The target was YcgL domain-containing protein BW247_15695, from bacteria.

Target sequence: MKCFVYRSERRADTYLYLPRADDFSTVPEALMRVFGKASLALEFELTPARKLAQAEPRQVMESLREQGFYLQMPPANETLI

Starting antibody Fv, numbered sequentially along each chain: VH: QVQLQESGAEVMKPGASVKISCKATGYSITDFEMEWVKQRPGHGLEWIGEIYVSRGRIYYNEKFKGKATFTADTSSNTAYMQLSSLTSEDSAVYYCARLSQDRGYWGQGTTLTVSS VL: DIELTQSPATLSVTPGDSVSLSCRASQSVGFALHWYQQKSHESPRLLIKYVEMLESGIPSRFSGSGSGTDFTLSINSVETEDFGMYFCQQGTSYPYTFGGGTKLEIK

The two are predicted to dock like this:
């Protein structure tokens, strides 16, 4: 499936994945208010085998199919044990 | 189609340890974060933490550090939470859940009773 | 930690009434505010995600609104199957937290 990745102007390391270019109609208005202006950062073909830096391809594909967007936020604080 | 099946109810003595399982069907546990949630009557819901198997990431809520330990077995598609040094405060219903992005999926809950 | 305070703790209504449930955050949660219903002896059920997005299969009498620290779940014309507990949850920062809940009960 086609995937379009947008960078948030307001939030560092925050990205929005869409199945269609410049089509934000599926994204909650509350989310877009916080996300701010979006600039296209990447366009690519998403497959289950595609390696992504911060996300699992199957999770992204399900989110795009089920809700029409995928939100990648910077990693929260974590404890590795 | 996505289902989370937890292990059955447990009755334990203070000071023991218990391991609760959460078997996923309809998806691979490597693809999504798995959350663990505690519920006691009158105390609402408390998020224990999450495991993200494919990313090698685990986060514990500070309240549960040293109490809860998350593991997973990808060959059986099963996540685990171990609770150690049980006290009556640990008597609760425990849920596994998939709370990422697009849908909320919850296990049926595992009732743990810790009695002296 | 972000504390979520729900009010009222209990809301007693007659079927057909319209109600609003409040969730107030101790600091801004932005858009990652979600609402769950839990009936007796059941797992939580997602109703609303991202403040306002109705989950598939949830009746349209449920709606969500708010921003920043103040959020509302509204139920237009409460039905008998709506009685139970309602929780808000923030997914903005670790640790994720839930509100204390509002019990919706029959008057």
């Amino acid at each position: 499936m086609k995937c379009f990745v947008y960078r948030s102007e307001r939030r560092a390391d925050t990205y929005l994945y869409l199945p269609r270019a410049d089509d934000f109609s599926t994204v909650p208005e509350a989310l877009m208010r916080v996300f701010g202006k979006a600039s296209l950062a990447l366009e690519f073909e998403l497959t289950p085998a595609r390696k992504l830096a911060q996300a699992e391809p199957r999770q992204v594909m399900e989110s795009l199919r089920e809700q029409g967007f995928y939100l990648q936020m910077p990693p929260a604080n974590e404890t590795l044990i | 189609q996505v289902q989370l099946q937890e292990s059955g109810a447990e009755v334990m003595k203070p000071g023991a340890s218990v391991k609760i399982s959460c078997k996923a069907t309809g998806y691979s546990i490597t693809d999504f974060e798995m959350e663990w949630v505690k519920q006691r009557p009158g105390h609402g819901l408390e998020w224990i933490g999450e495991i993200y198997v494919s990313r090698g990431r685990i986060y514990y809520n500070e309240k549960f550090k040293g109490k809860a330990t998350f593991t997973a077995d990808t060959s059986s598609n099963t996540a685990y939470m171990q609770l150690s040094s049980l006290t009556s405060e640990d008597s609760a219903v425990y849920y596994c859940a998939r709370l990422s992005q697009d849908r909320g999926y919850w296990g049926q809950g595992t009732t743990l009773t810790v009695s002296s | 930690d972000i504390e979520l305070t729900q009010s009222p703790a209990t809301l007693s209504v007659t079927p057909g009434d319209s109600v609003s449930l409040s969730c107030r955050a101790s600091q801004s949660v932005g858009f990652a505010l979600h609402w769950y219903q839990q009936k007796s002896h059941e797992s939580p059920r997602l109703l609303i995600k991202y403040v306002e997005m109705l989950e598939s299969g949830i009746p349209s009498r449920f709606s969500g609104s708010g921003s920043g620290t103040d959020f509302t779940l509204s139920i237009n014309s409460v039905e008998t199957e709506d009685f139970g507990m309602y929780f808000c949850q923030q997914g903005t920062s670790y640790p994720y937290t839930f509100g204390g809940g509002t019990k919706l009960e029959i008057k």

All structures and all gains or losses in binding were computed, and none was checked by experiment.

The first variant combined heavy-chain Phe32Tyr and Arg57Tyr. Phe32 had rested against target Gln59 and Glu62, and Arg57 had formed a salt bridge with target Glu78. The pair was computed to be strongly unfavorable. No reliable complex emerged, so the contacts offered no explanation.

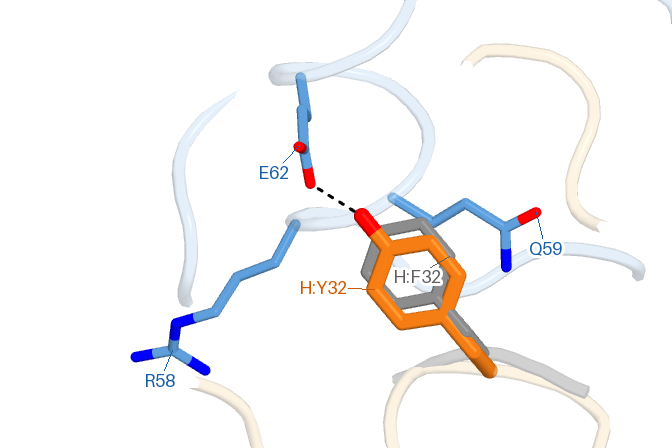
Heavy-chain Phe32Tyr beside target Arg58, Gln59 and Glu62, with the old side chain gray, the new one orange and target residues blue. Each close-up shows one of several predicted models, with close polar atoms joined by dashes; the discussion ignores those that don't recur across predictions.

Heavy-chain Phe32Tyr was next paired with light-chain Tyr50His, in CDR-L2, where the tyrosine had lain against target Pro28 and Phe69. This variant came out behind the starting design. Tyr32 added a hydrogen bond to target Glu62, but His50 only grazed Phe69. The smaller, more polar ring may have covered that hydrophobic patch poorly.

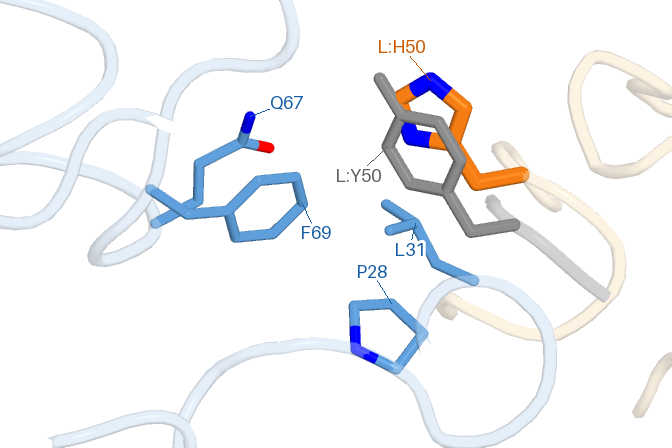
Light-chain Tyr50His with target Pro28, Leu31, Gln67 and Phe69.

Heavy-chain Asp31Met and light-chain Tyr94Trp replaced an aspartate that touched target Arg58 near the like-charged Glu56, and a tyrosine that touched target Ala76. The prediction was essentially unchanged. Met31 kept the Arg58 contact and a backbone hydrogen bond to target Gln59, while Trp94 found no steady partner. Relief of repulsion may have offset losses, including heavy-chain Arg55's salt bridge to Glu56.

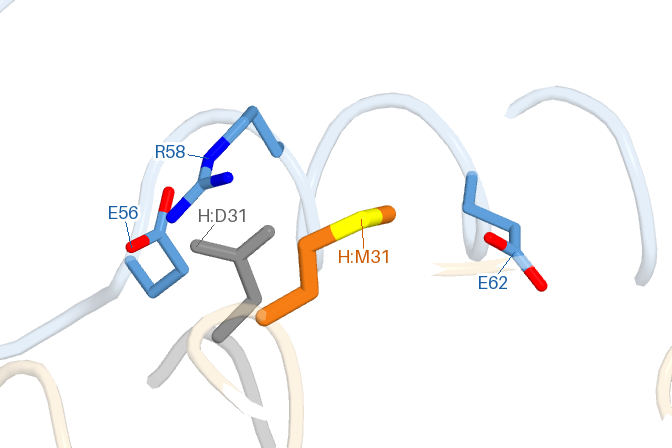
Heavy-chain Asp31Met with target Glu56, Arg58 and Glu62.

Another variant joined heavy-chain Gln101Asn and Asp102Gly, in CDR-H3, with light-chain Gly30Glu. Gln101 had contacted target Tyr70 and the Leu71 backbone, Asp102 had touched target Ser63 and Gln67 close to Glu62, and Gly30 had brushed target Val34. It came out far ahead in the prediction and became the template, the design carrying further swaps. Asn101 kept Tyr70 and hydrogen-bonded to target Gln59, while Glu30 met Val34 and formed a salt bridge with target Arg11. Removing the repulsion at Glu62 and adding a charge pair probably helped, though no swap was tested alone.

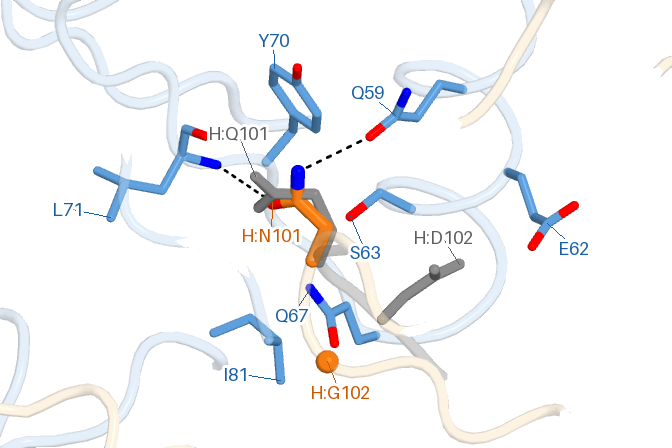
Heavy-chain Gln101Asn and Asp102Gly with target Gln59, Glu62, Gln67, Tyr70 and Leu71.

Heavy-chain Ser100Pro and light-chain Glu30Ile altered a serine that skimmed target Gln59 and the glutamate paired with target Arg11. The result was far inferior to the template by the score. Ile30 touched Arg11 and Val34 without a salt bridge, and Pro100 had no steady contact. Proline may also have distorted CDR-H3.

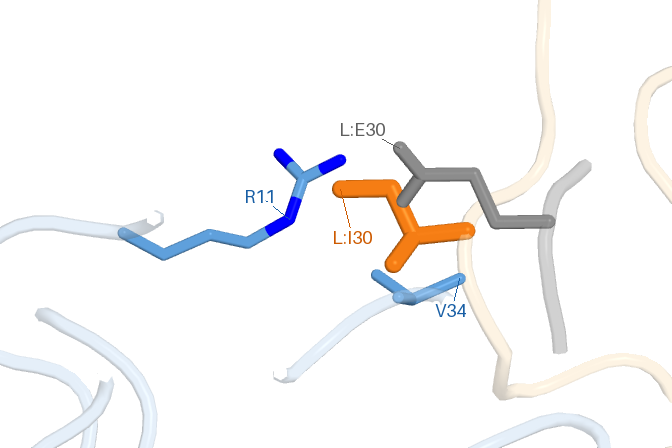
Light-chain Glu30Ile with target Arg11 and Val34.

Heavy-chain Tyr52Asp came with light-chain Glu52Asp. The tyrosine had leaned on target Glu56 and hydrogen-bonded to Gln59, while the glutamate had touched target Pro28 and Glu29. The swaps were predicted to impair binding severely. Heavy-chain Asp52 lost both contacts, plausibly because it put a short acid near Glu56. Light-chain Asp52 bonded to the target Ala30 backbone but left Pro28 and remained near the like-charged Glu29.

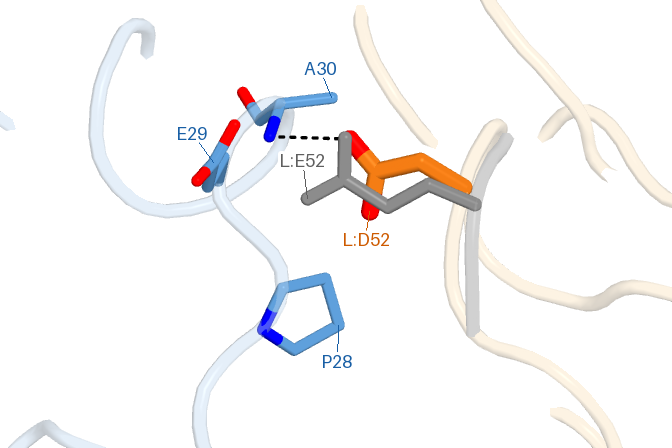
Light-chain Glu52Asp with target Pro28, Glu29 and Ala30.

Heavy-chain Ser28Thr and Ile29Leu changed two CDR-H1 residues with no steady target contact. The variant was computed to be favorable and became the template. Neither new residue engaged the target, but heavy-chain Arg103 and Tyr105 gained hydrogen bonds to target Ser63 and Glu66, respectively. The effect was presumably indirect, perhaps through loop shape.

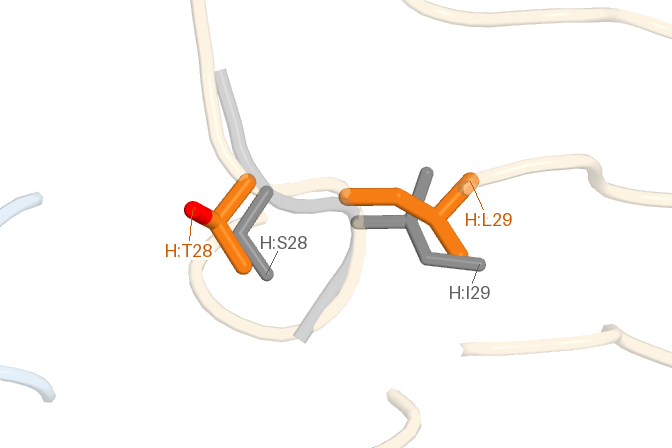
Heavy-chain Ser28Thr and Ile29Leu, with no target residue near enough to draw.

Heavy-chain Arg55Gln and light-chain Phe31Pro replaced an arginine salt-bridged to target Glu56 and a ring that touched target Ala30, Leu31, Val34 and Leu71. The variant came out about level with the template, which was kept. Gln55 hydrogen-bonded to Glu56, Pro31 retained only Leu31, and light-chain Glu30 lost its salt bridge. New contacts elsewhere, including heavy-chain Tyr52 to the Glu56 backbone, may have compensated.

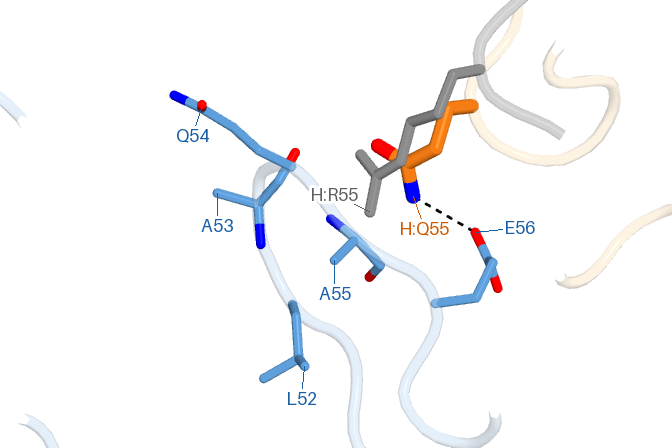
Heavy-chain Arg55Gln with target Leu52, Ala53, Gln54, Ala55 and Glu56.

Heavy-chain Asp31Asn was combined with light-chain Phe31Tyr and Tyr50Asn. The aspartate had contacted target Arg58 and Gln59, and the two rings had covered the target's hydrophobic surface around Leu31 and Phe69. The combination fell far behind in the prediction. It gave no trustworthy binding arrangement, leaving the cause unresolved.

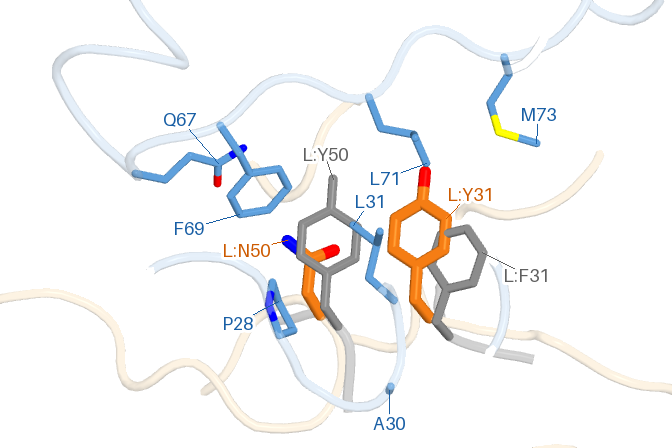
Light-chain Phe31Tyr and Tyr50Asn with target Pro28, Leu31, Phe69 and Leu71.

Heavy-chain Phe32Lys and light-chain Tyr50Trp changed the rings facing target Gln59 and Glu62, and Pro28 and Phe69, respectively. This was computed to be highly unfavorable. Trp50 added target Leu31, Leu71 and a hydrogen bond to Gln67, but Lys32 lost Glu62, and heavy-chain Asp31 and Tyr52 lost their bonds to Gln59. The extra light-chain contacts apparently could not repay that disruption.

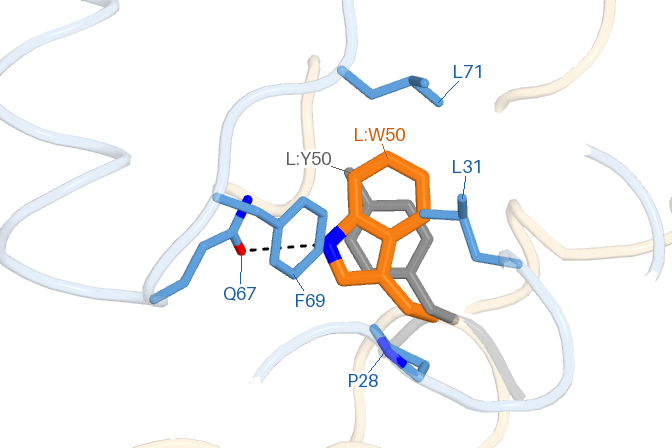
Light-chain Tyr50Trp with target Pro28, Leu31, Gln67, Phe69 and Leu71.

Heavy-chain Phe32Asn removed the same heavy-chain ring, alongside light-chain Met53Ser, whose methionine had touched target Pro28, Gln67 and Phe69. By the score, the variant was greatly inferior. Asn32 reached only target Gln59, and Ser53 just skimmed Pro28. Both small polar side chains probably left surface uncovered.

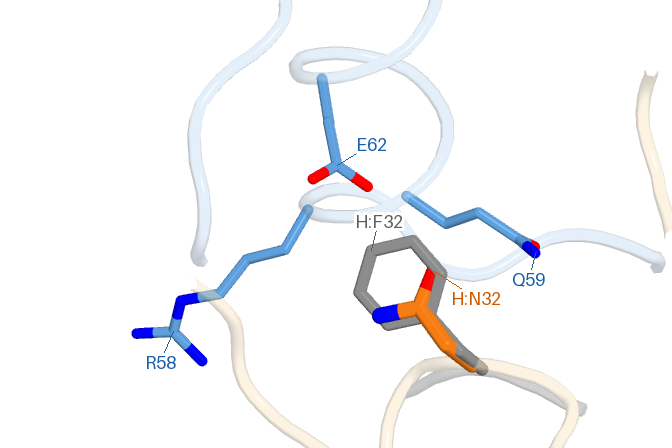
Heavy-chain Phe32Asn with target Arg58, Gln59 and Glu62.

Heavy-chain Tyr52Asn and Arg57Phe replaced the tyrosine at target Glu56 and Gln59, and an arginine that by then only brushed target Pro75 and Asn77. The pair was predicted to impair binding. Phe57 met target Glu78, but Asn52 had no steady contact and heavy-chain Arg55 lost its salt bridge. Losing the ring may have loosened CDR-H2 around Glu56.

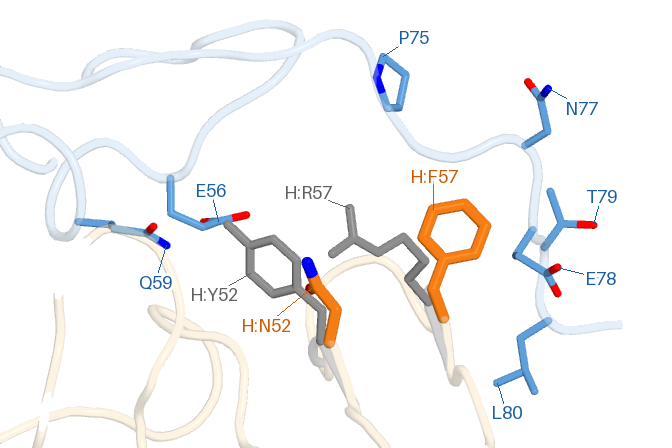
Heavy-chain Arg57Phe and Tyr52Asn with target Glu56, Gln59, Pro75, Asn77 and Glu78.

Heavy-chain Tyr52Leu and light-chain Tyr50Pro exchanged the tyrosines at target Glu56 and Gln59 and at Pro28 and Phe69. The variant came out far behind. Leu52 kept only Glu56, Pro50 lost the target, and the antibody shifted position. Hydrophobicity without a flat ring seemed insufficient at one or both sites.

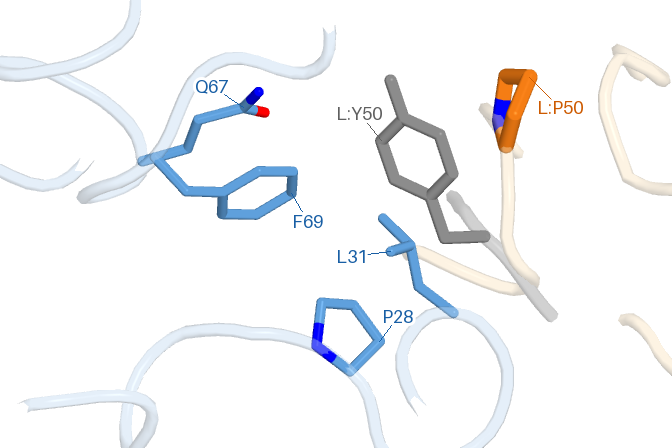
Light-chain Tyr50Pro with target Pro28, Leu31, Gln67 and Phe69.

Heavy-chain Phe32Tyr and Tyr52Lys, with light-chain Tyr50Asp, changed both rings flanking target Gln59 and the one on target Phe69. The set was computed to be very unfavorable. No dependable complex was modelled, so any cost of placing charges at ring positions remained conjecture.

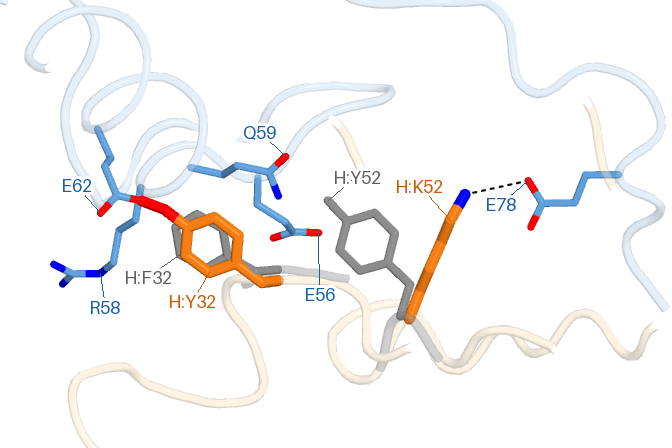
Heavy-chain Phe32Tyr and Tyr52Lys with target Glu56, Arg58, Gln59 and Glu62.

Heavy-chain Tyr52Phe and Ser54Asn altered two residues touching target Glu56, the serine through a hydrogen bond. Predicted binding hardly moved, and the template stayed. Phe52 still rested on Glu56 without bonding to target Gln59, and Asn54 preserved the serine's contacts. Given the other swaps at heavy-chain 52, the ring appeared to matter more than its hydroxyl.

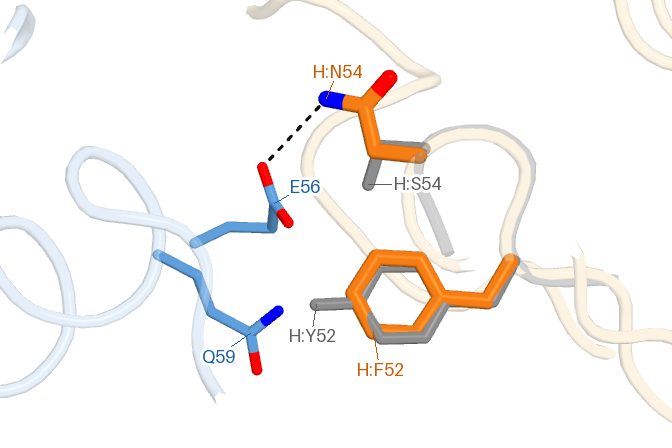
Heavy-chain Tyr52Phe and Ser54Asn with target Glu56 and Gln59.

Heavy-chain Asp31Lys and Asn101Ser replaced two residues hydrogen-bonded to target Gln59, the former through its backbone. They were predicted to impair binding sharply. Both new residues made only glancing contacts, and Lys31 formed no salt bridge with target Glu56. Losing both bonds to Gln59 was a plausible cause.

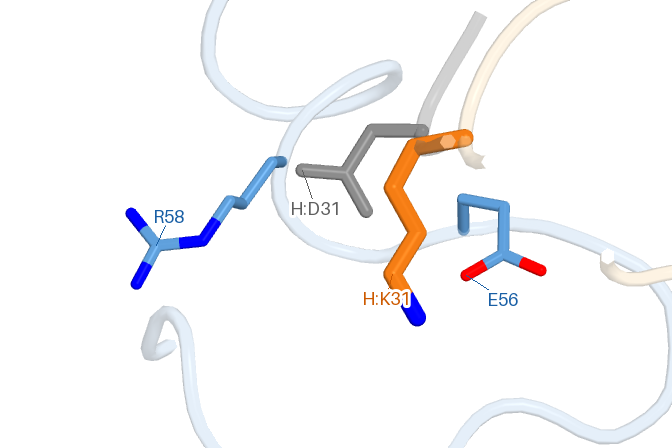
Heavy-chain Asp31Lys with target Glu56 and Arg58.

Light-chain Ala32Leu and Tyr96Trp enlarged two residues that had no steady target contact. The variant was superior by the score and became the template. Leu32 reached target Met73, a fitting hydrophobic partner, while Trp96 still had none. Heavy-chain contacts to target Glu56 and Tyr70 were gained and those to Ser63 and Glu66 lost. The Met73 contact may have helped, but it was not isolated.

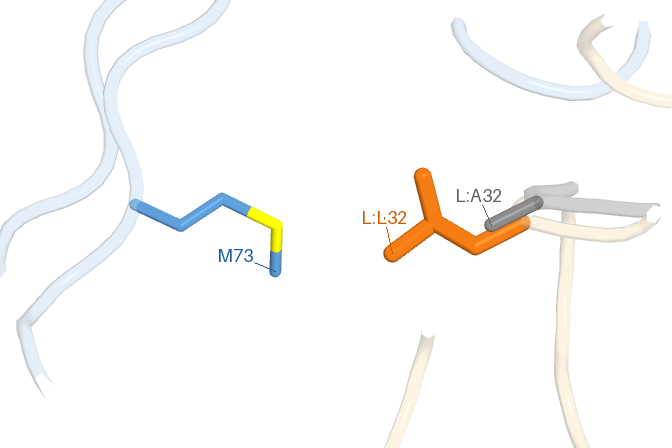
Light-chain Ala32Leu with target Met73.

That variant was the best overall, far ahead of the start in the prediction and with a confidently modelled interface. It carried heavy-chain Ser28Thr, Ile29Leu, Gln101Asn and Asp102Gly, and light-chain Gly30Glu, Ala32Leu and Tyr96Trp.

Final design: VH: QVQLQESGAEVMKPGASVKISCKATGYTLTDFEMEWVKQRPGHGLEWIGEIYVSRGRIYYNEKFKGKATFTADTSSNTAYMQLSSLTSEDSAVYYCARLSNGRGYWGQGTTLTVSS VL: DIELTQSPATLSVTPGDSVSLSCRASQSVEFLLHWYQQKSHESPRLLIKYVEMLESGIPSRFSGSGSGTDFTLSINSVETEDFGMYFCQQGTSYPWTFGGGTKLEIK

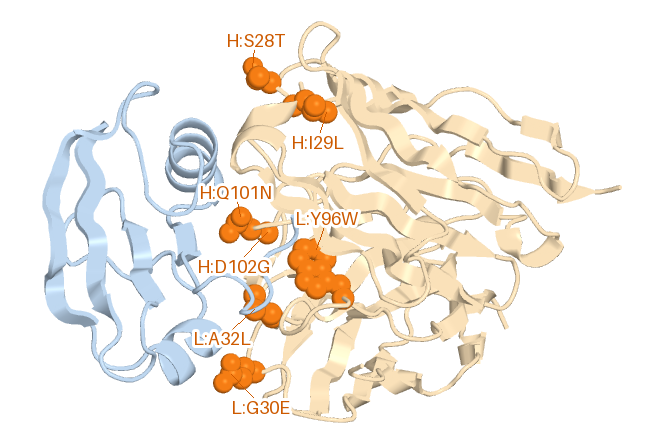
The final complex, with the target pale blue, the binder pale orange and side chains differing from the start as orange spheres.

The predictions favored a heavy chain that surrounded target Glu56, Gln59 and Glu62 with rings and polar partners: Phe32, tyrosine or phenylalanine at 52, hydrogen-bonding side chains at 33, 54, 55 and 101, and Arg98 and Arg103 opposite Glu62, with glycine replacing the acid at 102. In the light chain they favored Tyr50 and Met53 over target Pro28 and Phe69, nonpolar residues at 31 and 32 against target Leu31 and Met73, and Glu30 near target Arg11, although that salt bridge did not appear indispensable.

Because swaps always came in groups, these preferences were inferred. The predictions argued against replacing heavy-chain Phe32 or light-chain Tyr50, even with another aromatic, against removing the ring at heavy-chain 52, and against disturbing several contacts with target Gln59 at once.